Engineer: What is the target, and what are we starting from?

Target, an HPF/RaiA family ribosome-associated protein from Polaromonas sp., possibly one domain of it: MQVIFESRQPWLEELREFALRRVRQTTRPLGWLAPRARVRLSHVQGAHNGIDKRCEVELTAEGAGTVVITSIARDWGSALQSALARAVRALLLKLQPPHPPRRTIACQR
Starting antibody Fv, VH then VL: VH: QVQLKESGPGLVAPSQSLSITCTVSGFSVTDSGVHWVRQPPGKGLEWLGVIYASGRIVYNSALMSRLSINRDNSKSQVFLKLNSLQTDDTAIYYCARLDIDISPMFHYWGQGTLVTVSA VL: DIQMTQSPASLSASVGETVTITCRASENVDYGLAWYQHKQGKSPQLLVYNDPYKAEGVPSRFSGSGSGTQFSLKINSLQPEDFGSYYCQHLSDYTSTFGGGTKLEIK

Structure prediction before any mutation:
């Protein structure tokens, strides 16, 4: 699986290693799709109520296209896990055709 | 819990080598890097180098000709070796780790071990 | 490598006073600056980082400020337990650099 990291933080090596481990753990069920991931890490500064780590995850796979999910949390683990889990779910939903409403539910008594 | 503990030789002669072991618990050395810092008596803190989770090593450029860092993942140990010792290598030696989940700063330190370089 | 010049080298103050310690970087450091307290016989302790963040359990009387090349640590209402040495530090992809330190002595 190809993973590309982008970060504005000065300590890229340890943050990259941390993020890569989390990406691999969370995307393991998608190994058969050989998806590509782009992860963008940044800080959000402002009034403190636990929001200061921003993680954007872009997952791309053949047949499903691309999903982009952003999560913000007080720590990288929470932001990454949320963004990755939501991105994996969104990608899987794009592989399934929409289900039409069952017309017969109202007609069958 | 994350813990680090240094073990060193105490007293070493000049021109010899020192070896210090950092034993870690509460994390794997393949999940987090381990940094080395020293403090000579009456002086400030000096960063020596790091071995990252990947195994990549970076040294303080002023010392890199004499310094080596290695690890043994199965023993949860990181090793510091400093060659061609001088008396000004006398210091308290620390190993330290980031809490990268929160910040890229040294949240975890060992207790330190004093190494004296004296004839 | 970025150099960190810390001042003053030593400082004496009374309990209840407010003190300020400064750190100058040789180049712009937008992120990755921290302040540590180091008491004799103890390991260094992280105080504040990436202004205005504080490490867990650090009293509210400690505050960091600054940007670019100029940074300060302020201690309001100095307490007896605050004596010791203080260091600024910059951590980058390749190296880490500490300031020369400030010894704070309580009168």
């Amino acid at each position: 699986m190809q993973v590309i990291f982008e970060s504005r933080q000065p300590w890229l090596e340890e943050l990259r290693e941390f993020a890569l481990r989390r990406v691999r753990q969370t995307t393991r069920p998608l190994g058969w799709l050989a998806p590509r991931a782009r992860v963008r890490l940044s800080h959000v500064q402002g009034a403190h109520n636990g929001i200061d780590k921003r993680c954007e995850v872009e997952l791309t796979a053949e047949g499903a296209g691309t999903v982009v999910i952003t999560s913000i949390a007080r720590d990288w683990g929470s932001a990454l896990q949320s963004a990755l889990a939501r991105a994996v779910r969104a990608l899987l939903l794009k592989l399934q055709p929409p289900h039409p409403p069952r017309r017969t539910i109202a007609c069958q008594r | 819990q994350v813990q680090l503990k240094e073990s060193g030789p105490g007293l070493v002669a000049p021109s010899q080598s020192l070896s210090i072991t950092c034993t870690v618990s509460g994390f794997s050395v393949t999940d987090s890097g381990v940094h080395w810092v020293r403090q000579p008596p009456g002086k400030g803190l000096e960063w020596l180098g790091v071995i990252y989770a990947s195994g990549r090593i970076v040294y303080n450029s002023a010392l890199m000709s004499r310094l080596s860092i290695n690890r043994d993942n199965s023993k949860s140990q990181v090793f510091l070796k400093l060659n061609s010792l001088q008396t000004d290598d006398t210091a308290i030696y620390y190993c330290a780790r980031l809490d990268i989940d929160i910040s890229p700063m040294f949240h975890y330190w060992g207790q330190g071990t004093l190494v004296t370089v004296s004839a | 490598d970025i150099q960190m010049t810390q001042s003053p080298a030593s400082l004496s103050a009374s309990v209840g006073e407010t003190v300020t310690i400064t750190c100058r970087a040789s180049e712009n450091v937008d992120y990755g600056l921290a302040w540590y307290q180091h008491k004799q016989g103890k390991s260094p302790q992280l105080l504040v980082y990436n202004d205005p963040y504080k490490a867990e359990g650090v009293p509210s009387r400690f505050s960091g400020s600054g940007s670019g090349t100029q940074f300060s640590l302020k201690i309001n209402s100095l307490q007896p337990e605050d004596f010791g040495s203080y260091y600024c530090q910059h951590l980058s992809d390749y190296t880490s650099t500490f300031g020369g330190g400030t010894k704070l002595e309580i009168k």

Analyst: The site centers on a helix with an acidic face, E13, E14 and E17, plus L15, F18 and R21. Around it lie the loop residues Q9 to L12 and R74 to D75, the nearby W76 and G77, and the strand residues H43 and K53. All structures and binding outcomes here are computed, not measured. Numbering runs sequentially along each chain. Binder residues carry VH or VL; the others are the target's. The reference changes only when a variant is predicted to bind better.

Engineer: The first variant combines VH Y52Q and S54F in CDR-H2 with VH D101E in CDR-H3. What happens?

Analyst: It is a predicted loss. In the reference, VH Y52 lies against E13 and E14, and VH S54 hydrogen-bonds E17 through both backbone and side chain. VH D101 bonds with W76 and G77 but sits near the like-charged D75. The variant has no reliable modelled placement, so its new contacts are unknown. Phenylalanine cannot replace serine's side-chain hydrogen bond, which may contribute.

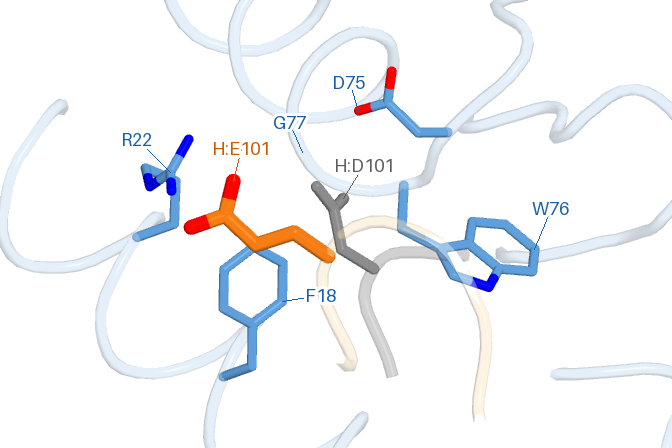
Close-up of VH D101E: old side chain gray, new one orange, and the target's F18, R22, D75, W76 and G77 blue. In every panel, a dashed line is a polar contact in that particular model; the text counts only contacts that most of the models share.

Engineer: Next come VH G33L in CDR-H1, VH Y52N, and VL Y31L in CDR-L1. Does that help?

Analyst: No, computed binding goes down sharply, again without a dependable pose. VH G33 offers a backbone hydrogen bond to E14, VH Y52 covers E13 and E14, and VL Y31 packs against P10 and H43 while hydrogen-bonding H43. Leucine at VL 31 has neither an aromatic ring nor a hydroxyl, a likely handicap, though the three replacements can't be separated.

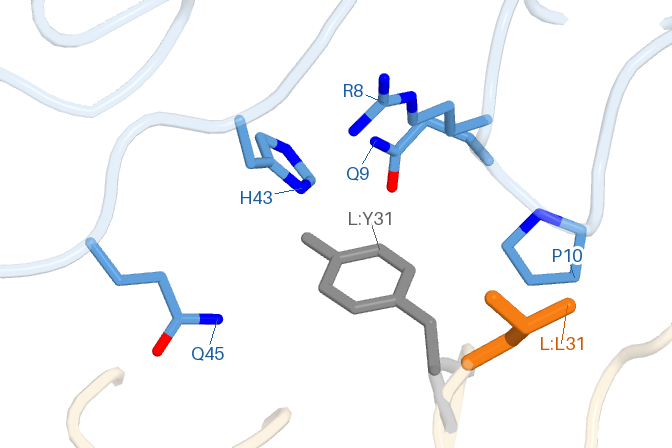
Close-up of VL Y31L, with the variant laid onto the earlier design's pose and the target's R8, Q9, P10, H43 and Q45 drawn.

Engineer: What about VH H35W in CDR-H1 with VL S92I in CDR-L3?

Analyst: Predicted affinity falls by a large margin. VH H35 hydrogen-bonds E14, whereas VL S92 only grazes W11. The variant's placement is too uncertain to read. Tryptophan is much bulkier than histidine, so crowding near E14 is a plausible cause.

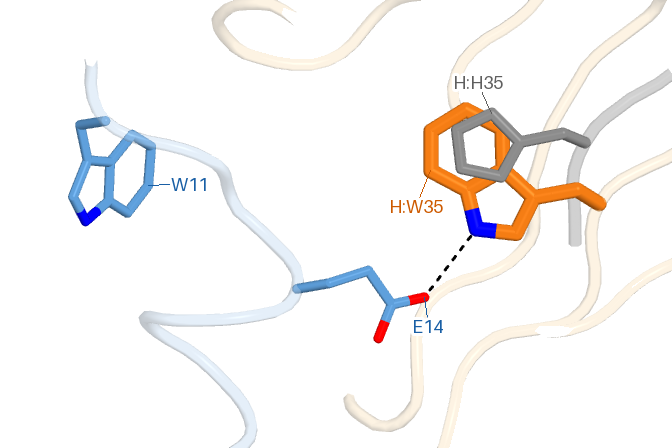
Close-up of VH H35W with the target's W11 and E14.

Engineer: Now VH S32Y in CDR-H1, VH D101G in CDR-H3 and VL Y94D in CDR-L3, together?

Analyst: This is a large predicted gain, and all three replacements carry forward into the new reference. VH S32 has no steady contact; VH Y32 both packs on R21 and hydrogen-bonds it. VH G101 keeps backbone bonding with W76 and G77 but drops the side chain that sat near D75. Removing that like charge probably helps. VL 94 has no steady contact before or after, so its share is unclear.

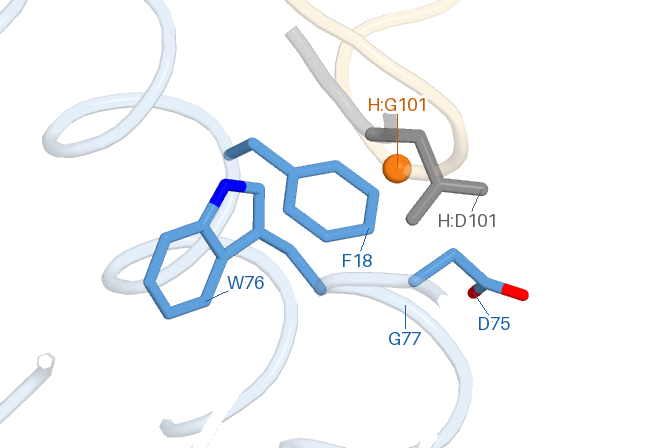
Close-up of VH D101G with the target's F18, D75, W76 and G77.

Engineer: On that reference, what do VH I100S and VH G101L do, both in CDR-H3?

Analyst: Computed binding drops far below the reference, with no trustworthy pose. VH I100 nestles against E14, L15 and F18, beside the backbone pairing of VH G101 with W76 and G77. Small, polar serine likely gives up the oily surface that suits L15 and F18, but leucine at 101 may also contribute.

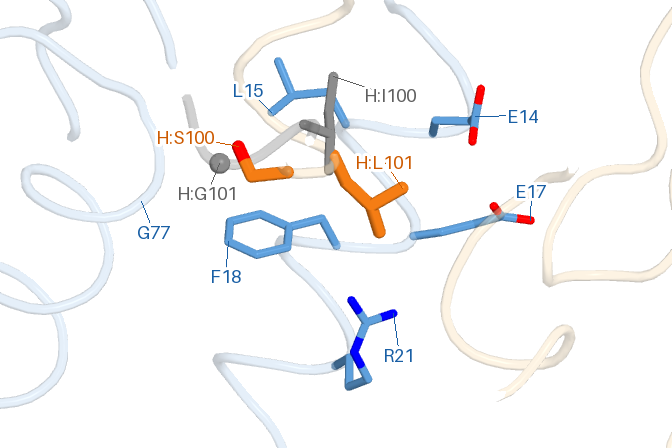
Close-up of VH G101L and I100S, with the variant laid onto the earlier design's pose and the target's E14, L15, E17, F18, R21 and G77 drawn.

Engineer: Try VH G33A, VH Y52W and VL S92Y. Does a larger aromatic in CDR-H2 pay off?

Analyst: Not here: the variant shows a predicted loss. VH W52 keeps E13 and E14 and also reaches E17, while VH A33 packs on E14 instead of giving it a backbone hydrogen bond. VH I100 loses its packing on E14. VL 92 goes from a slight touch on L12 to nothing steady. Even alanine's small side chain may disturb the fit at 33.

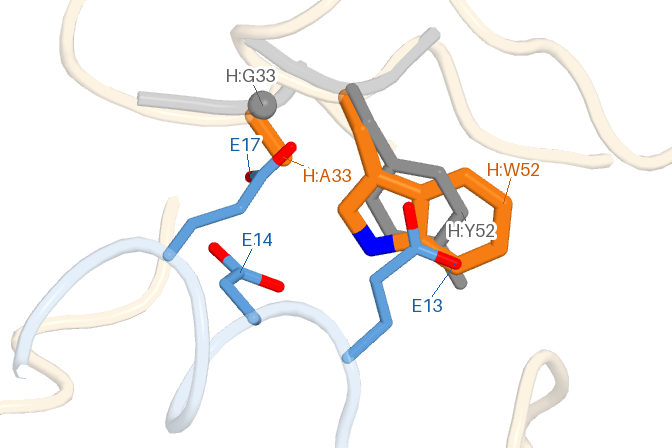
Close-up of VH Y52W and G33A with the target's E13, E14 and E17.

Engineer: And VH H35R, VH R56H in CDR-H2 and VL D30S in CDR-L1?

Analyst: Predicted affinity falls. VH R35 forms a salt bridge with E14 where histidine had a hydrogen bond. VH H56 still packs on E13 and hydrogen-bonds it, but the salt bridge made by VH R56 is gone. VL S30 loses slight touches on Q9, P10 and H43, while VL L91 and D93 gain contacts with L12. These mixed changes don't explain the result.

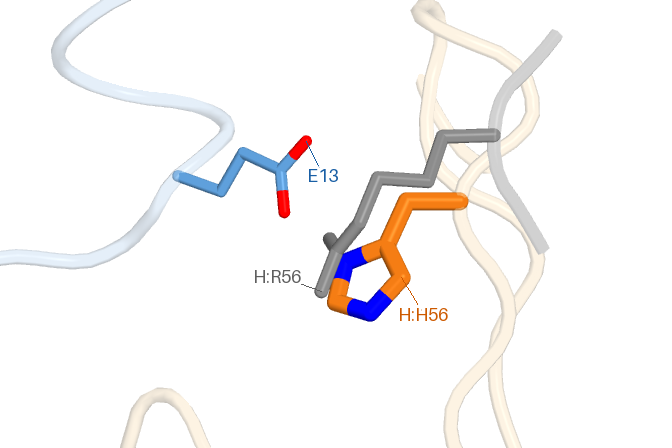
Close-up of VH R56H with the target's E13.

Engineer: Next, VH I100G with VL N50W in CDR-L2?

Analyst: A large predicted loss, and the pose can't be trusted. VH I100 fills space against E14, L15 and F18; glycine has no side chain to do so, a likely weakness. VL N50 merely brushes I51 and K53, so tryptophan's effect there is harder to judge.

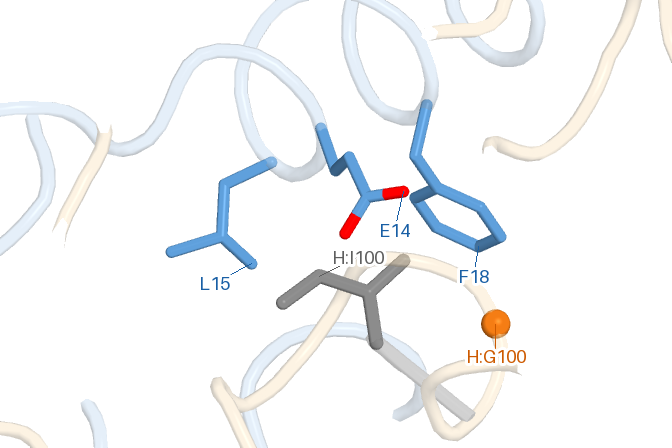
Close-up of VH I100G with the target's E14, L15 and F18.

Engineer: How about VH A53G in CDR-H2, plus VH L98D and D99N in CDR-H3?

Analyst: Computed binding goes down a great deal, and the binder shifts on the target. VH A53 loses its backbone hydrogen bond to E17, and VH L98 its packing on E14. VH N99 gains contacts with D75 and W76, and VH D31 a salt bridge with R22, but VH D31 and Y32 stop packing on R21. Aspartate at 98 probably suits the acidic helix poorly.

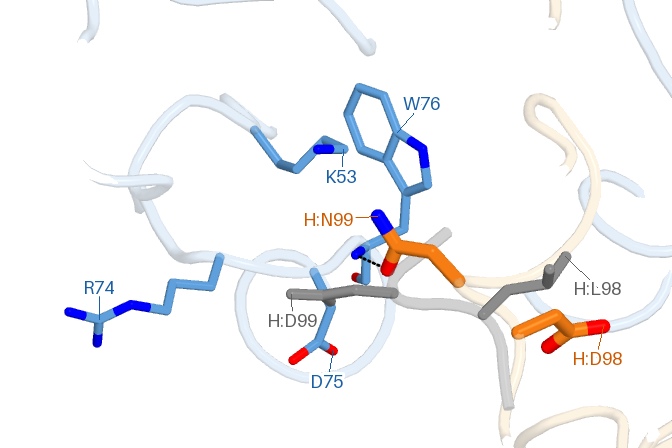
Close-up of VH D99N and L98D, with the old binder laid onto the new pose and the target's K53, R74, D75 and W76 drawn.

Engineer: Then VH G33E, VH I100E and VL Y31R?

Analyst: The variant falls far short of the reference in predicted binding, with no clear placement. VH G33 and I100 both meet E14, so two glutamates there likely add repulsion. VL Y31, which packs on L12 and H43, also changes, so the loss can't be assigned to one position.

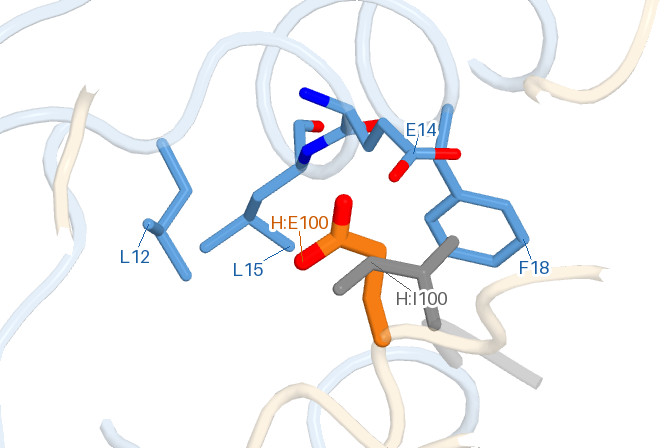
Close-up of VH I100E, with the variant laid onto the earlier design's pose and the target's L12, E14, L15 and F18 drawn.

Engineer: What do VH S103D in CDR-H3 and VL Y53R in CDR-L2 do?

Analyst: They bring a predicted gain, and both join the reference. VH S103 has no steady contact, but VH D103 forms a salt bridge with K53, a natural match of opposite charges. VL Y53 hydrogen-bonds D52 and packs on R74. VL R53 keeps that packing and hydrogen-bonds R74's backbone, despite like charges nearby on K53 and R74. The two contributions aren't separated.

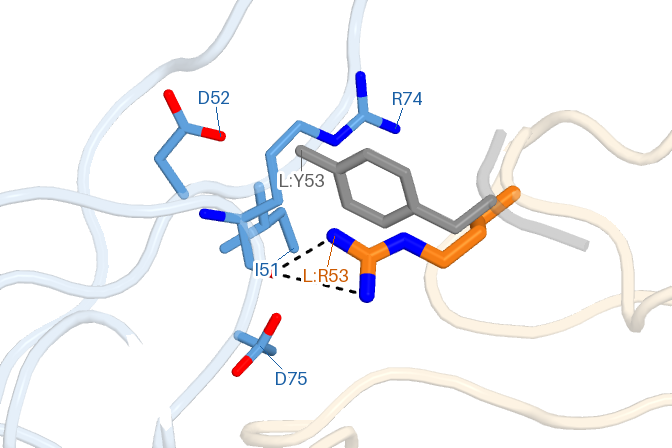
Close-up of VL Y53R with the target's I51, D52, R74 and D75.

Engineer: With that reference, does VH Y52R suit the acidic helix, alongside VL G32D and VL S92D?

Analyst: The variant is predicted to bind worse. VH R52 packs on E13, E14 and E17, yet VH R56 loses its salt bridge with E13; the two arginines may compete there. VL D30 also loses its backbone hydrogen bond to H43. VL D32 and D92 only graze H43 and W11.

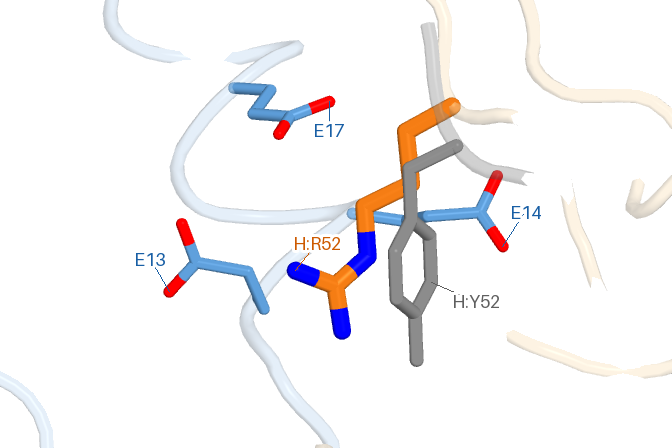
Close-up of VH Y52R with the target's E13, E14 and E17.

Engineer: What if VH G101D and VL R53Y restore the starting residues, and VH D103S does too?

Analyst: Predicted affinity falls steeply. VH D101 retains the backbone bonds to W76 and G77 and adds packing on F18. However, VH S103 lacks the salt bridge with K53, and VL Y53 has no steady contact, losing the hold on R74. Losing the charge pairing at 103 is a likely factor, not an isolated cause.

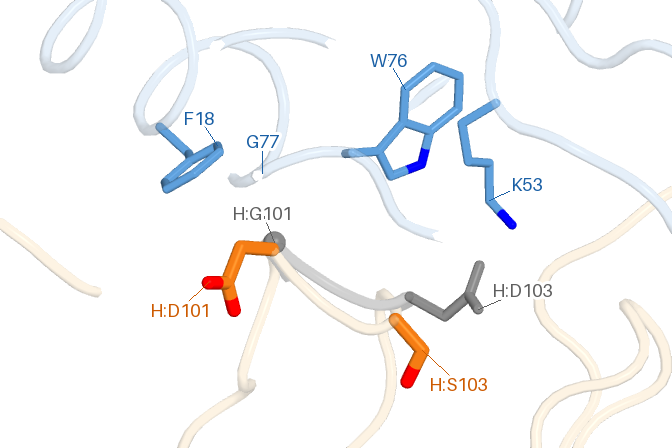
Close-up of VH G101D and D103S with the target's F18, K53, W76 and G77.

Engineer: And VH Y32R, G33T and S54F?

Analyst: It is a large predicted loss with no dependable pose. The reference uses VH Y32 to pack on and hydrogen-bond R21, VH G33 to reach E14 through its backbone, and VH S54 to bond with E17. Arginine at 32 would place like charge near R21, one plausible problem among three.

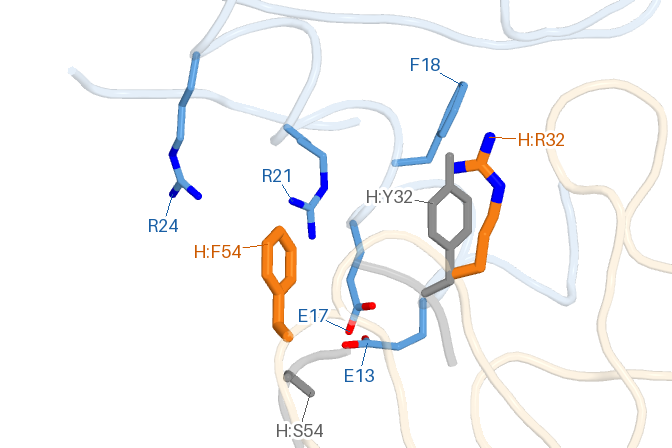
Close-up of VH S54F and Y32R with the target's E13, E17, F18, R21 and R24.

Engineer: Consider VH L98G, VL R53T and VL L91M.

Analyst: Computed binding is much weaker, and the placement is unclear. VH L98 packs on E14, VL R53 holds R74, and VL L91 only skims L12. Glycine at 98 removes the packing side chain, which may matter, but threonine at 53 is also shorter than arginine.

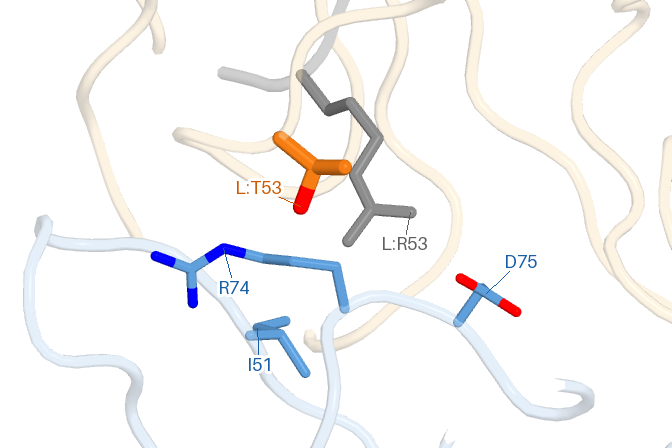
Close-up of VL R53T with the target's I51, R74 and D75.

Engineer: VH G33N with VL N50W?

Analyst: Predicted binding falls far below the reference, without a reliable pose. VH G33 supplies the backbone bond to E14, and VL N50 barely meets K53. Asparagine's added bulk at 33 is a reasonable suspect, though tryptophan at 50 could be responsible.

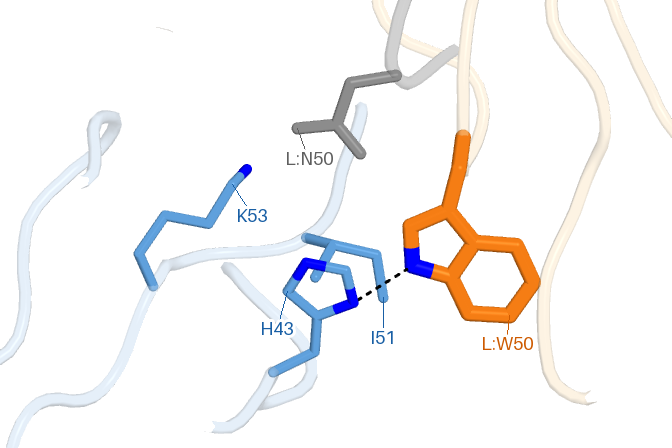
Close-up of VL N50W with the target's H43, I51 and K53.

Engineer: Finally for this exchange, VH R56Y, VH P104D in CDR-H3 and VL P52T in CDR-L2?

Analyst: Predicted affinity is essentially unchanged, so the reference stands. VH Y56 loses the salt bridge with E13, VH D104 loses packing on L12, and VH D103 loses its salt bridge with K53. In return, VL T52 hydrogen-bonds N49's backbone and VL R53 forms a salt bridge with D52. These gains may offset the losses.

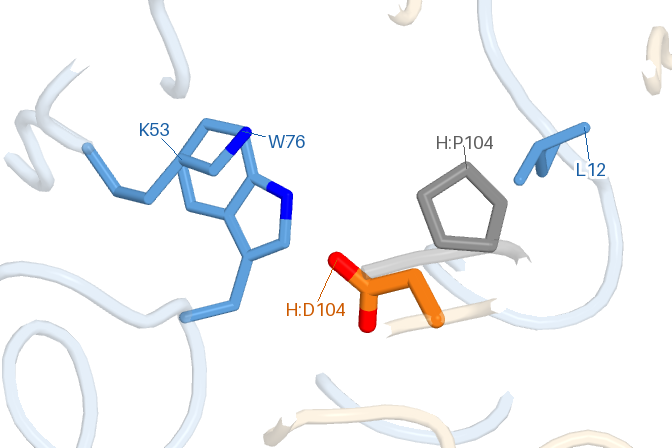
Close-up of VH P104D with the target's L12, K53 and W76.

Engineer: Which design is best overall?

Analyst: The reference carrying VH S32Y, D101G and S103D with VL Y53R and Y94D. It is predicted to bind far better than the start, with moderate confidence in its modelled interface.

Final design, VH then VL: VH: QVQLKESGPGLVAPSQSLSITCTVSGFSVTDYGVHWVRQPPGKGLEWLGVIYASGRIVYNSALMSRLSINRDNSKSQVFLKLNSLQTDDTAIYYCARLDIGIDPMFHYWGQGTLVTVSA VL: DIQMTQSPASLSASVGETVTITCRASENVDYGLAWYQHKQGKSPQLLVYNDPRKAEGVPSRFSGSGSGTQFSLKINSLQPEDFGSYYCQHLSDDTSTFGGGTKLEIK

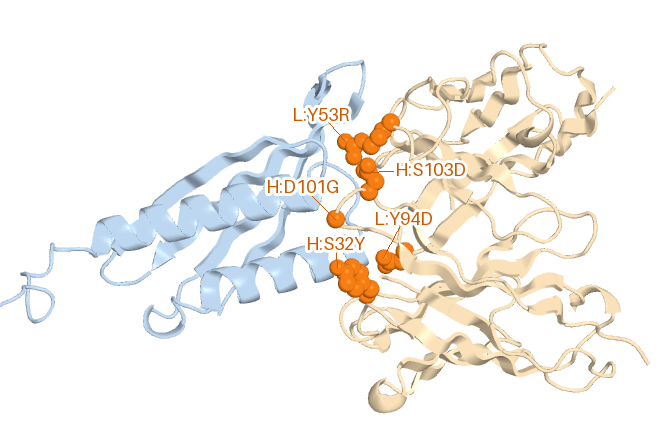
The whole final complex, with the target pale blue, the binder pale orange, and the side chains that differ from the start shown as orange spheres.

Engineer: So what does this target want from a binder?

Analyst: The predictions favor a VH that grips the acidic helix, with VL closing over the neighboring loops and strands.

At VH 33, keep glycine: all five variants replacing it are predicted to lose, though always alongside other changes. VH H35 and Y52 also look best left alone; even replacements that add contacts with the glutamates come in losing variants. VH S54 suits E17, and phenylalanine appears only in losses.

In CDR-H3, favor an oily side chain at 98 and 100, against E14, L15 and F18; avoid acidic residues or glycine there. Glycine at 101 fits beside W76 and G77, while aspartate, glutamate and leucine there all appear in weaker designs. An acidic residue at 103 can pair with K53.

An aromatic, hydrogen-bonding residue at VH 32 suits R21. On VL, tyrosine at 31 fits the patch around L12 and H43, and arginine at 53 can hold R74 despite nearby positive charge. VH R56 pairs well with E13 but may be negotiable, since one variant without it holds level.

These remain leanings: every variant changes several residues at once, so no single replacement is proven decisive.